# Reshaping a minibinder against a Natranaeroarchaeum glutaredoxin

Target, a glutaredoxin from Natranaeroarchaeum: MSDPSITVYRLQACPFCERVIRTLDDLDLDYRSRFVEPMHSDRNVVKRVSGKRSVPALVDERTGVTMSESANIVEYLEGMYGGDT

Starting binder, 93 residues: SRRRREKRYFKRRARDMKATFRKQARKARRKGLTELEKAYTKGIKAADKLLKEIDKADDDDDDDDELEREAMSKLETIFMNVMNALDAPDRNQ

The two are predicted to dock like this:
């Protein structure tokens, strides 16, 4: 019974998404991937969650953060979970 | 060995991209979506070319930062070119 608190909305073969995934893996964080369709018009789930059809999008239920843009997400993850004191 | 690990990472990204675009091209073909099939096919060719370029760059390991930046930039360009073609305005057949 360990549901991850982090969900990443992503596309297959998306390098921007893979950057986020690599960061999550390097930080040893659990997460759930939700893959969306390539056509923008088919990304209703992401739009409902984040207000945009863009991927990657991250939802962190522990912190209440929802955000888009891979560079912003990487910065958030490293700042929130990077062990920096 | 970090340079060798980064090279392996980007080769894997290019291979996965090629495989994914191939699956999407077959899907588009089955649906009769010719322009989508073309977009994915162009992406497949570009990803294959990048994979070969990464393989060929296995001379000395001294320039690992530049190689990694170039590989990432090219992957991003290939992906965005395909995505932009998918989102092009409706084409009247």
């Amino acid at each position: 019974m360990s549901d991850p608190s982090i969900t990443v909305y992503r596309l297959q073969a998306c390098p921007f998404c893979e950057r986020v995934i690599r960061t999550l893996d390097d930080l040893d964080l659990d997460y759930r991937s939700r893959f969306v369709e390539p056509m923008h018009s088919d990304r209703n789930v992401v739009k409902r969650v984040s207000g945009k059809r863009s991927v990657p999008a991250l939802v962190d239920e522990r912190t209440g953060v929802t955000m888009s843009e891979s560079a912003n997400i990487v910065e958030y993850l490293e700042g929130m979970y990077g062990g920096d004191t | 060995s970090r340079r060798r690990r980064e090279k392996r990472y980007f080769k894997r990204r290019a291979r996965d991209m090629k495989a994914t675009f191939r699956k999407q091209a077959r899907k588009a073909r089955r649906k009769g979506l010719t322009e989508l099939e073309k977009a994915y096919t162009k992406g497949i060719k570009a990803a294959d070319k990048l994979l070969k370029e990464i393989d060929k760059a296995d001379d000395d390991d001294d320039d690992d930062d530049e190689l990694e930046r170039e590989a990432m930039s090219k992957l991003e360009t290939i992906f965005m070119n395909v995505m932009n073609a998918l989102d092009a305005p409706d084409r009247n057949q």

The target site combined a largely nonpolar patch from Leu11 to Phe16, a charged helical face bearing Glu18, Arg19 and Arg22, and a loop around Pro38 to Ser41. The binder met it with helices 1 and 3. Every structure and binding outcome here came from computation, with nothing measured. Each design was compared with the parent, the best design up to that point.

## Helix 3 at target Pro15 and Phe16

The first design combined Phe21His, Tyr40Pro, Glu76Tyr and Met80Pro, and was predicted to weaken binding greatly. The binder adopted a different pose: positions 76 and 80 left target Phe16, and Tyr76 settled against target Thr63. Proline lacks the backbone NH that a helix needs, so the new prolines may have distorted helices 2 and 3.

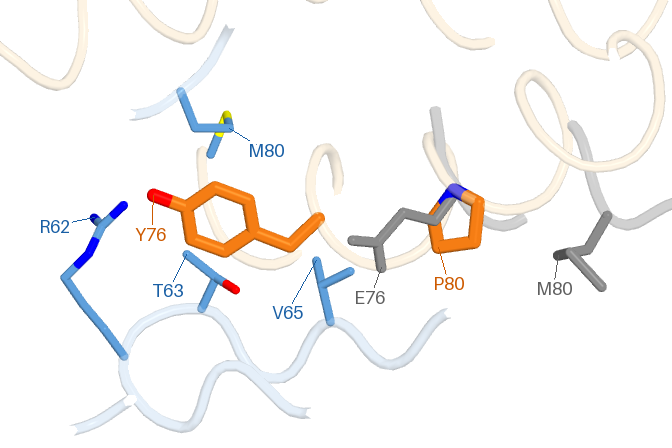
Glu76Tyr and Met80Pro near target Arg62, Thr63, Val65 and Met80, with the old binder laid onto the new pose, old side chains gray, new ones orange and target residues blue. In every panel, a dashed line is a polar contact in that particular model; the text goes by what most predictions agree on, which may be fewer bonds.

Leu75Met underperformed in silico. Both side chains rested on target Pro15, while binder Asp87 lost its packing against target His40. Flexible methionine may have seated the helix less firmly, though the local contacts did not explain the result.

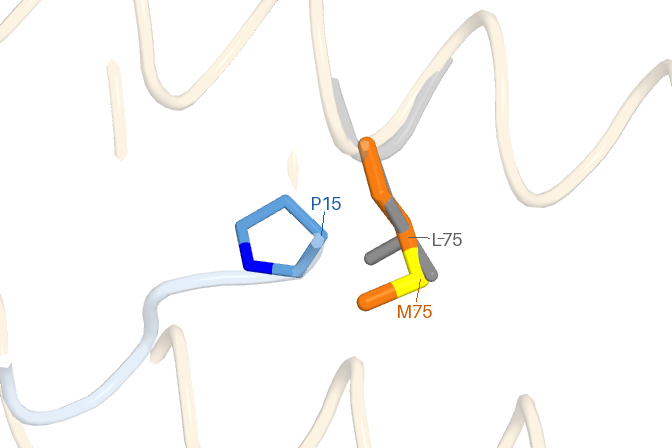
Leu75Met beside target Pro15.

## Helix 1 along target Ala13 to Arg22

Glu6Lys, Asp16Tyr, Phe21Tyr and Asp87Thr together gave a predicted loss. Tyr16 packed on target Ala13, but reversing the charge at position 6 removed a salt bridge to target Arg22, and Thr87 gave up target His40. Binder Tyr9, Met72 and Phe79 also shed contacts.

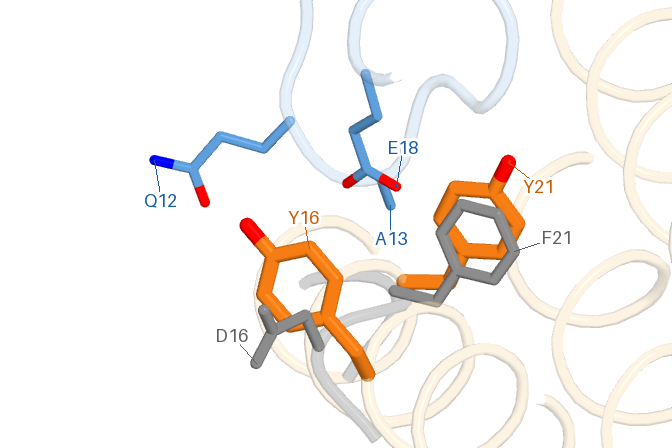
Asp16Tyr and Phe21Tyr near target Gln12, Ala13 and Glu18.

A design with Tyr9Trp, Phe21Tyr and Lys23Arg outperformed the parent in silico and replaced it. Tyr9 had lain against target Arg22, and the broader tryptophan also covered target Glu18. Long charged side chains have nonpolar stems on which an aromatic ring can rest. Tyr21 packed on target Ala13, which phenylalanine had only grazed, and Arg23 brushed target Gln12. No one substitution could be credited alone.

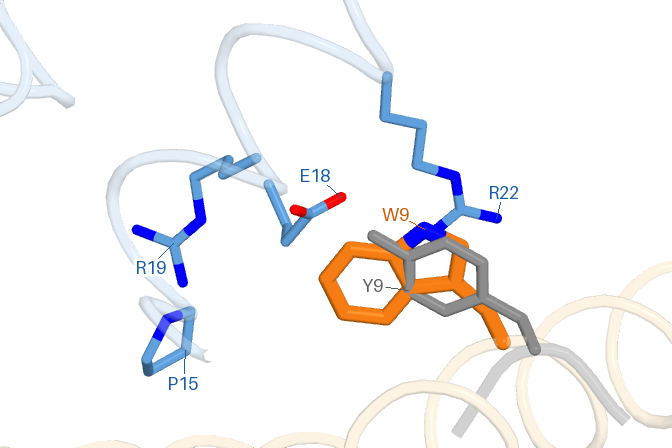
Tyr9Trp with target Pro15, Glu18, Arg19 and Arg22.

## The nonpolar patch and its rim

Phe79Tyr, on helix 3, was predicted to strengthen binding and was carried forward. Either ring packed against target Leu11, Ala13, Cys14, Pro15 and Phe16. The added hydroxyl may have suited the polar edge of this patch, but the unchanged contacts left the reason open.

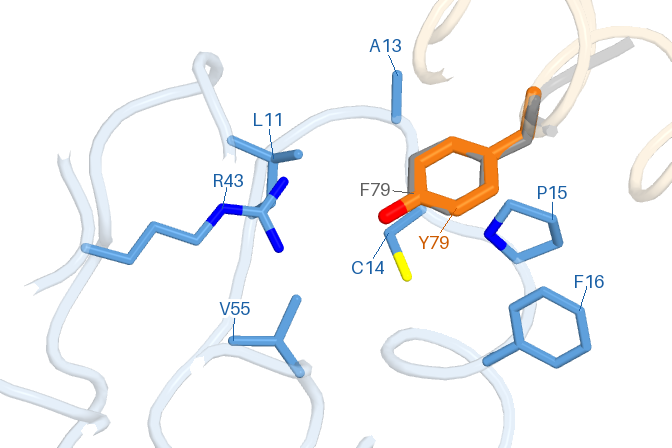
Phe79Tyr among target Leu11, Ala13, Cys14, Pro15, Phe16, Arg43 and Val55.

The combination of Met72Ile, Glu76Ala, Met80Arg and Asp87Lys was computed to be unfavorable. The shorter, branched Ile72 no longer reached target Pro15 or Arg19. Ala76 still met target Phe16, but Arg80 only skimmed it. Lys87 stayed against target His40 without the aspartate's hydrogen bond to its backbone. A new backbone hydrogen bond from binder Leu86 evidently did not compensate.

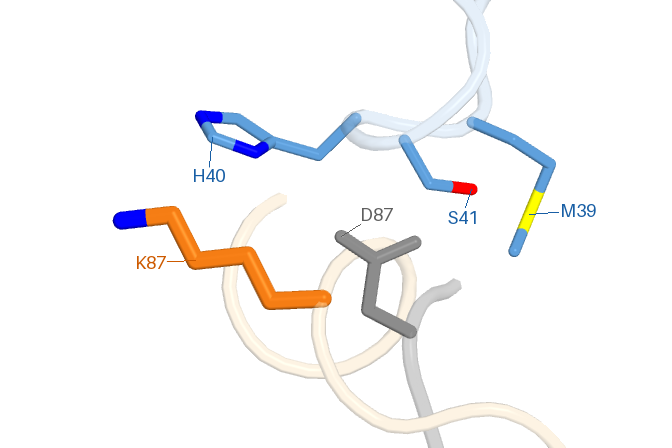
Asp87Lys beside target Met39, His40 and Ser41.

Glu6Asn, Arg12Glu, Gln24Tyr and Pro89Val left predicted binding about level, so the parent stayed. Tyr24 packed on target Pro38, Val89 on target Met39, and binder Asp90 hydrogen-bonded to target Ser41. Meanwhile, the salt bridge from position 6 to target Arg22 became a hydrogen bond, which may have offset those additions. Position 12 stayed clear of the target.

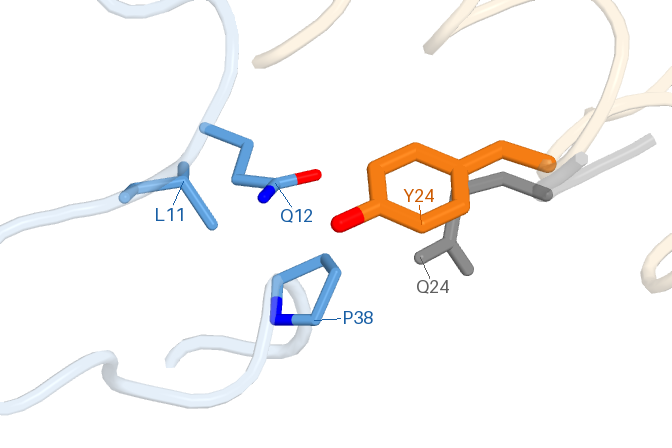
Gln24Tyr near target Leu11, Gln12 and Pro38.

With Glu6Asn, Met72Phe, Glu76Met and Tyr79Phe, the next design suffered a large predicted loss. The substituted helix 3 positions kept their partners, and binder Glu68 gained a salt bridge to target Arg22, so the contacts hardly accounted for the drop. Removing the hydroxyl at 79 and the charge at 6 may both have contributed.

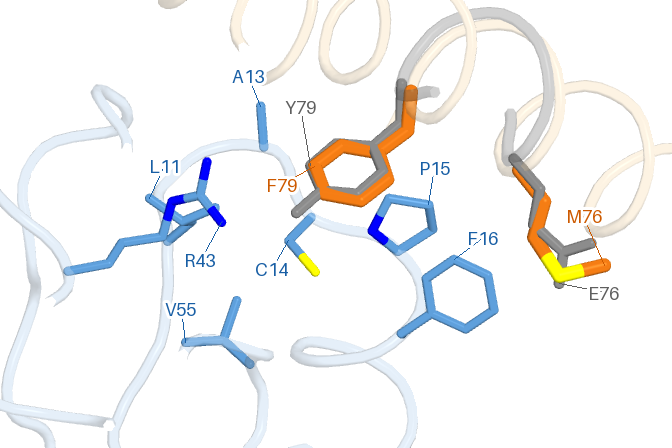
Tyr79Phe and Glu76Met with target Leu11, Ala13, Cys14, Pro15, Phe16, Arg43 and Val55.

## The target's Pro38 loop and the neighboring patch

Lys38Arg, Asp64Ala, Glu68Asp and Pro89Val produced a predicted gain, and this design became the parent. Only Val89 among the new residues touched the target, packing on Met39 where proline had made no lasting contact. Binder Asp90 engaged target Met39 and the Ser41 backbone, and Asp87 gained a hydrogen bond to target His40. Removing proline may have let the end of helix 3 settle against the loop, although Pro89Val was never tested alone.

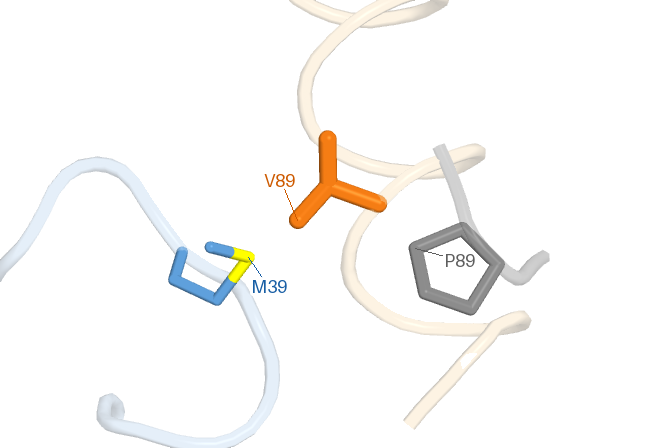
Pro89Val beside target Met39.

Asp16Asn, Lys27Glu and Tyr79Phe were together predicted to weaken binding. Asn16 relieved a close approach of like charges with target Glu18, and position 27 had no stable partner before or after. Phe79 kept the ring's packing and added target Ala13, but binder Asp87 lost its hydrogen bond to target His40. The result fitted the earlier preference for tyrosine at 79.

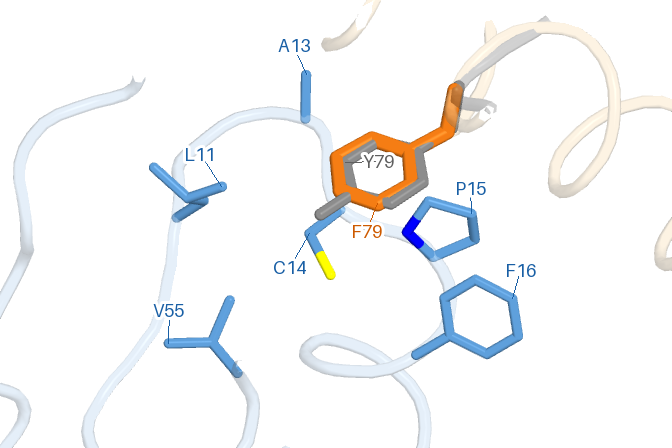
Tyr79Phe with target Leu11, Ala13, Cys14, Pro15, Phe16 and Val55.

Leu75Phe made no appreciable difference in silico and was not kept. The ring lay on target Pro15 as leucine had, finding no new partner. Since methionine had done worse here, shape or rigidity may have mattered more than size.

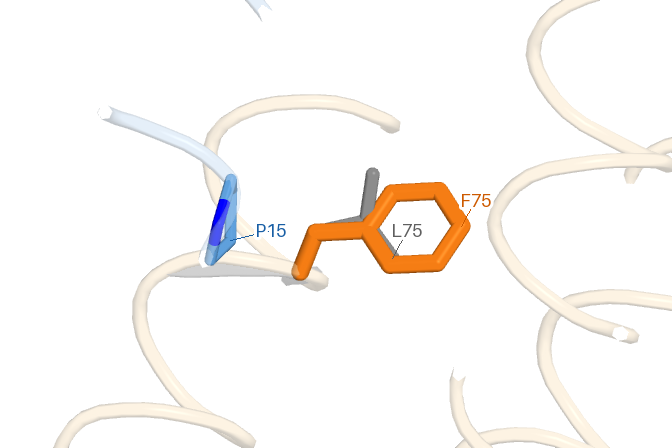
Leu75Phe beside target Pro15.

A design carrying Tyr21Phe, Gln24Tyr and Ala57Lys underperformed badly in silico. Tyr24 again packed on target Pro38, but Phe21 let go of target Ala13, and Lys57 lay away from the interface. Binder Met83, Asp87 and Asp90 lost contacts with target Leu11, His40 and Ser41, respectively. Gln24Tyr had appeared in a neutral design, casting some suspicion on the loss of Tyr21.

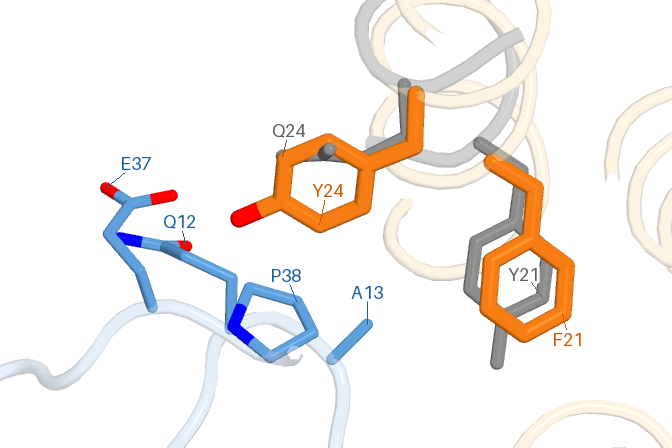
Gln24Tyr and Tyr21Phe near target Gln12, Ala13, Glu37 and Pro38.

Glu6Asp, Met17Asn, Leu75Phe and Leu86Lys were computed to be strongly unfavorable. No reliable pose emerged, so the new contacts were unknown. In the parent, Met17 had covered target Pro15, and Leu86 had rested on target Pro38 and Met39. Making both polar plausibly spoiled this nonpolar packing, whereas Leu75Phe alone had been tolerated.

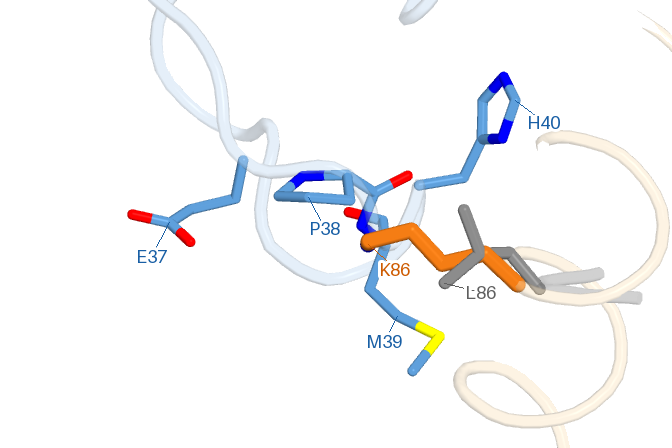
Leu86Lys near target Glu37, Pro38, Met39 and His40, with the variant laid onto the parent's pose.

## Target Arg22 and the aromatic contacts

Combining Glu6Gln, Tyr79Phe and Leu86Phe brought a steep predicted loss. Phe79 and Phe86 retained the packing of their predecessors, but neutral Gln6 left target Arg22, which binder Asp68 took up instead. Binder Arg5 lost its salt bridge to target Asp26, and Tyr21 came off target Ala13, suggesting that helix 1 had loosened.

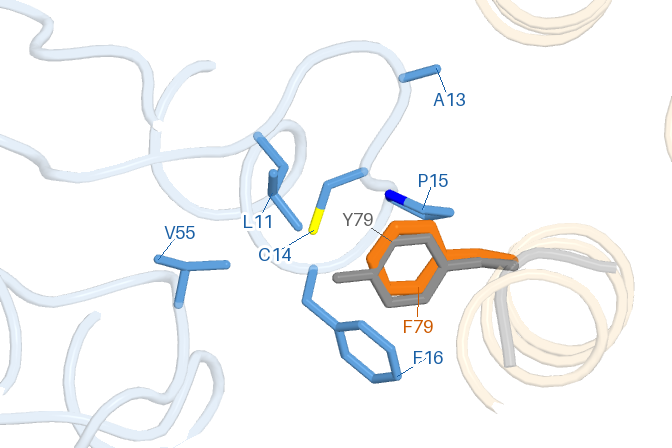
Tyr79Phe among target Leu11, Ala13, Cys14, Pro15, Phe16 and Val55.

Tyr79Leu alone was predicted to weaken binding sharply. Leucine held target Phe16 but lost Leu11, Cys14 and Pro15, and binder Tyr21, Leu86 and Asp90 also gave up contacts. Being hydrophobic was apparently not enough, as the patch seemed to need the reach and flat face of a ring.

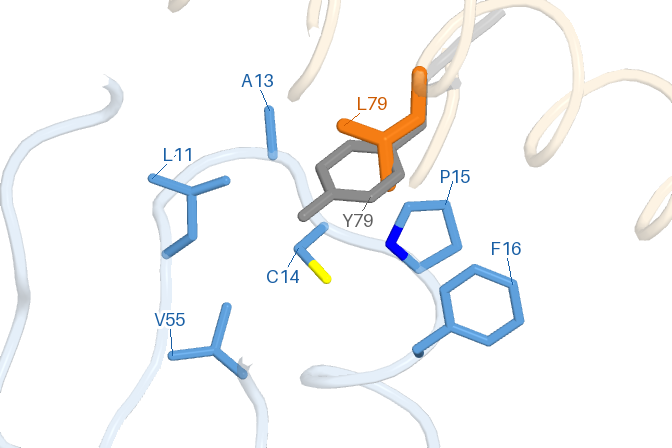
Tyr79Leu with target Leu11, Ala13, Cys14, Pro15, Phe16 and Val55.

Trp9Gln, Arg13Gly and Gln24Lys fell far below the parent in silico. Gln9 hydrogen-bonded to target Arg22 but no longer covered target Glu18 and Arg19. Gly13 gave up both packing and a salt bridge with target Glu18, and glycine also tends to destabilize helices. New salt bridges, from Lys24 to target Glu37 and from binder Asp87 to target Arg43, did not make up the difference.

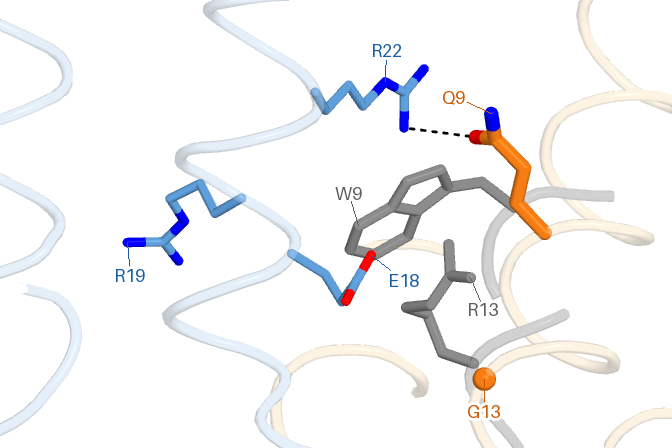
Trp9Gln and Arg13Gly beside target Glu18, Arg19 and Arg22.

## The whole interface

The best design carried Tyr9Trp, Phe21Tyr, Lys23Arg, Lys38Arg, Asp64Ala, Glu68Asp, Phe79Tyr and Pro89Val. It far outperformed the start in silico, with a confidently predicted interface.

Final binder: SRRRREKRWFKRRARDMKATYRRQARKARRKGLTELERAYTKGIKAADKLLKEIDKADDDDDDADELDREAMSKLETIYMNVMNALDAVDRNQ

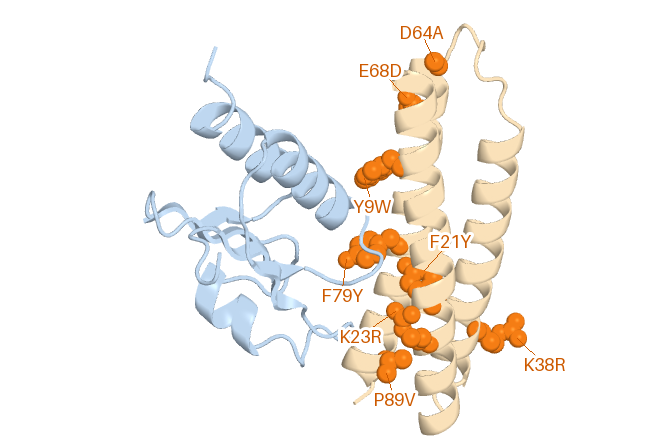
The final complex, with the target pale blue, the binder pale orange and side chains that differ from the start as orange spheres.

The predictions favored an aromatic ring at binder position 79, across the target's Leu11 to Phe16 patch. Single substitutions placed tyrosine above both phenylalanine and leucine there. At 75, against target Pro15, leucine or phenylalanine served.

The other preferences rested on combined substitutions and were less certain. They included methionine at binder positions 17 and 72 around target Pro15, and Tyr21 on target Ala13. The target's charged face suited binder Trp9, flanked by Glu6 pairing with target Arg22 and Arg13 with target Glu18. Its Pro38 loop suited nonpolar Leu86 and Val89 on the binder, with Asp87 and Asp90 supplying hydrogen bonds.

The predictions argued against adding proline or glycine within the helices, putting polar residues at nonpolar contacts, shrinking the rings at 9 and 79, and removing the charges that complemented target Glu18 and Arg22.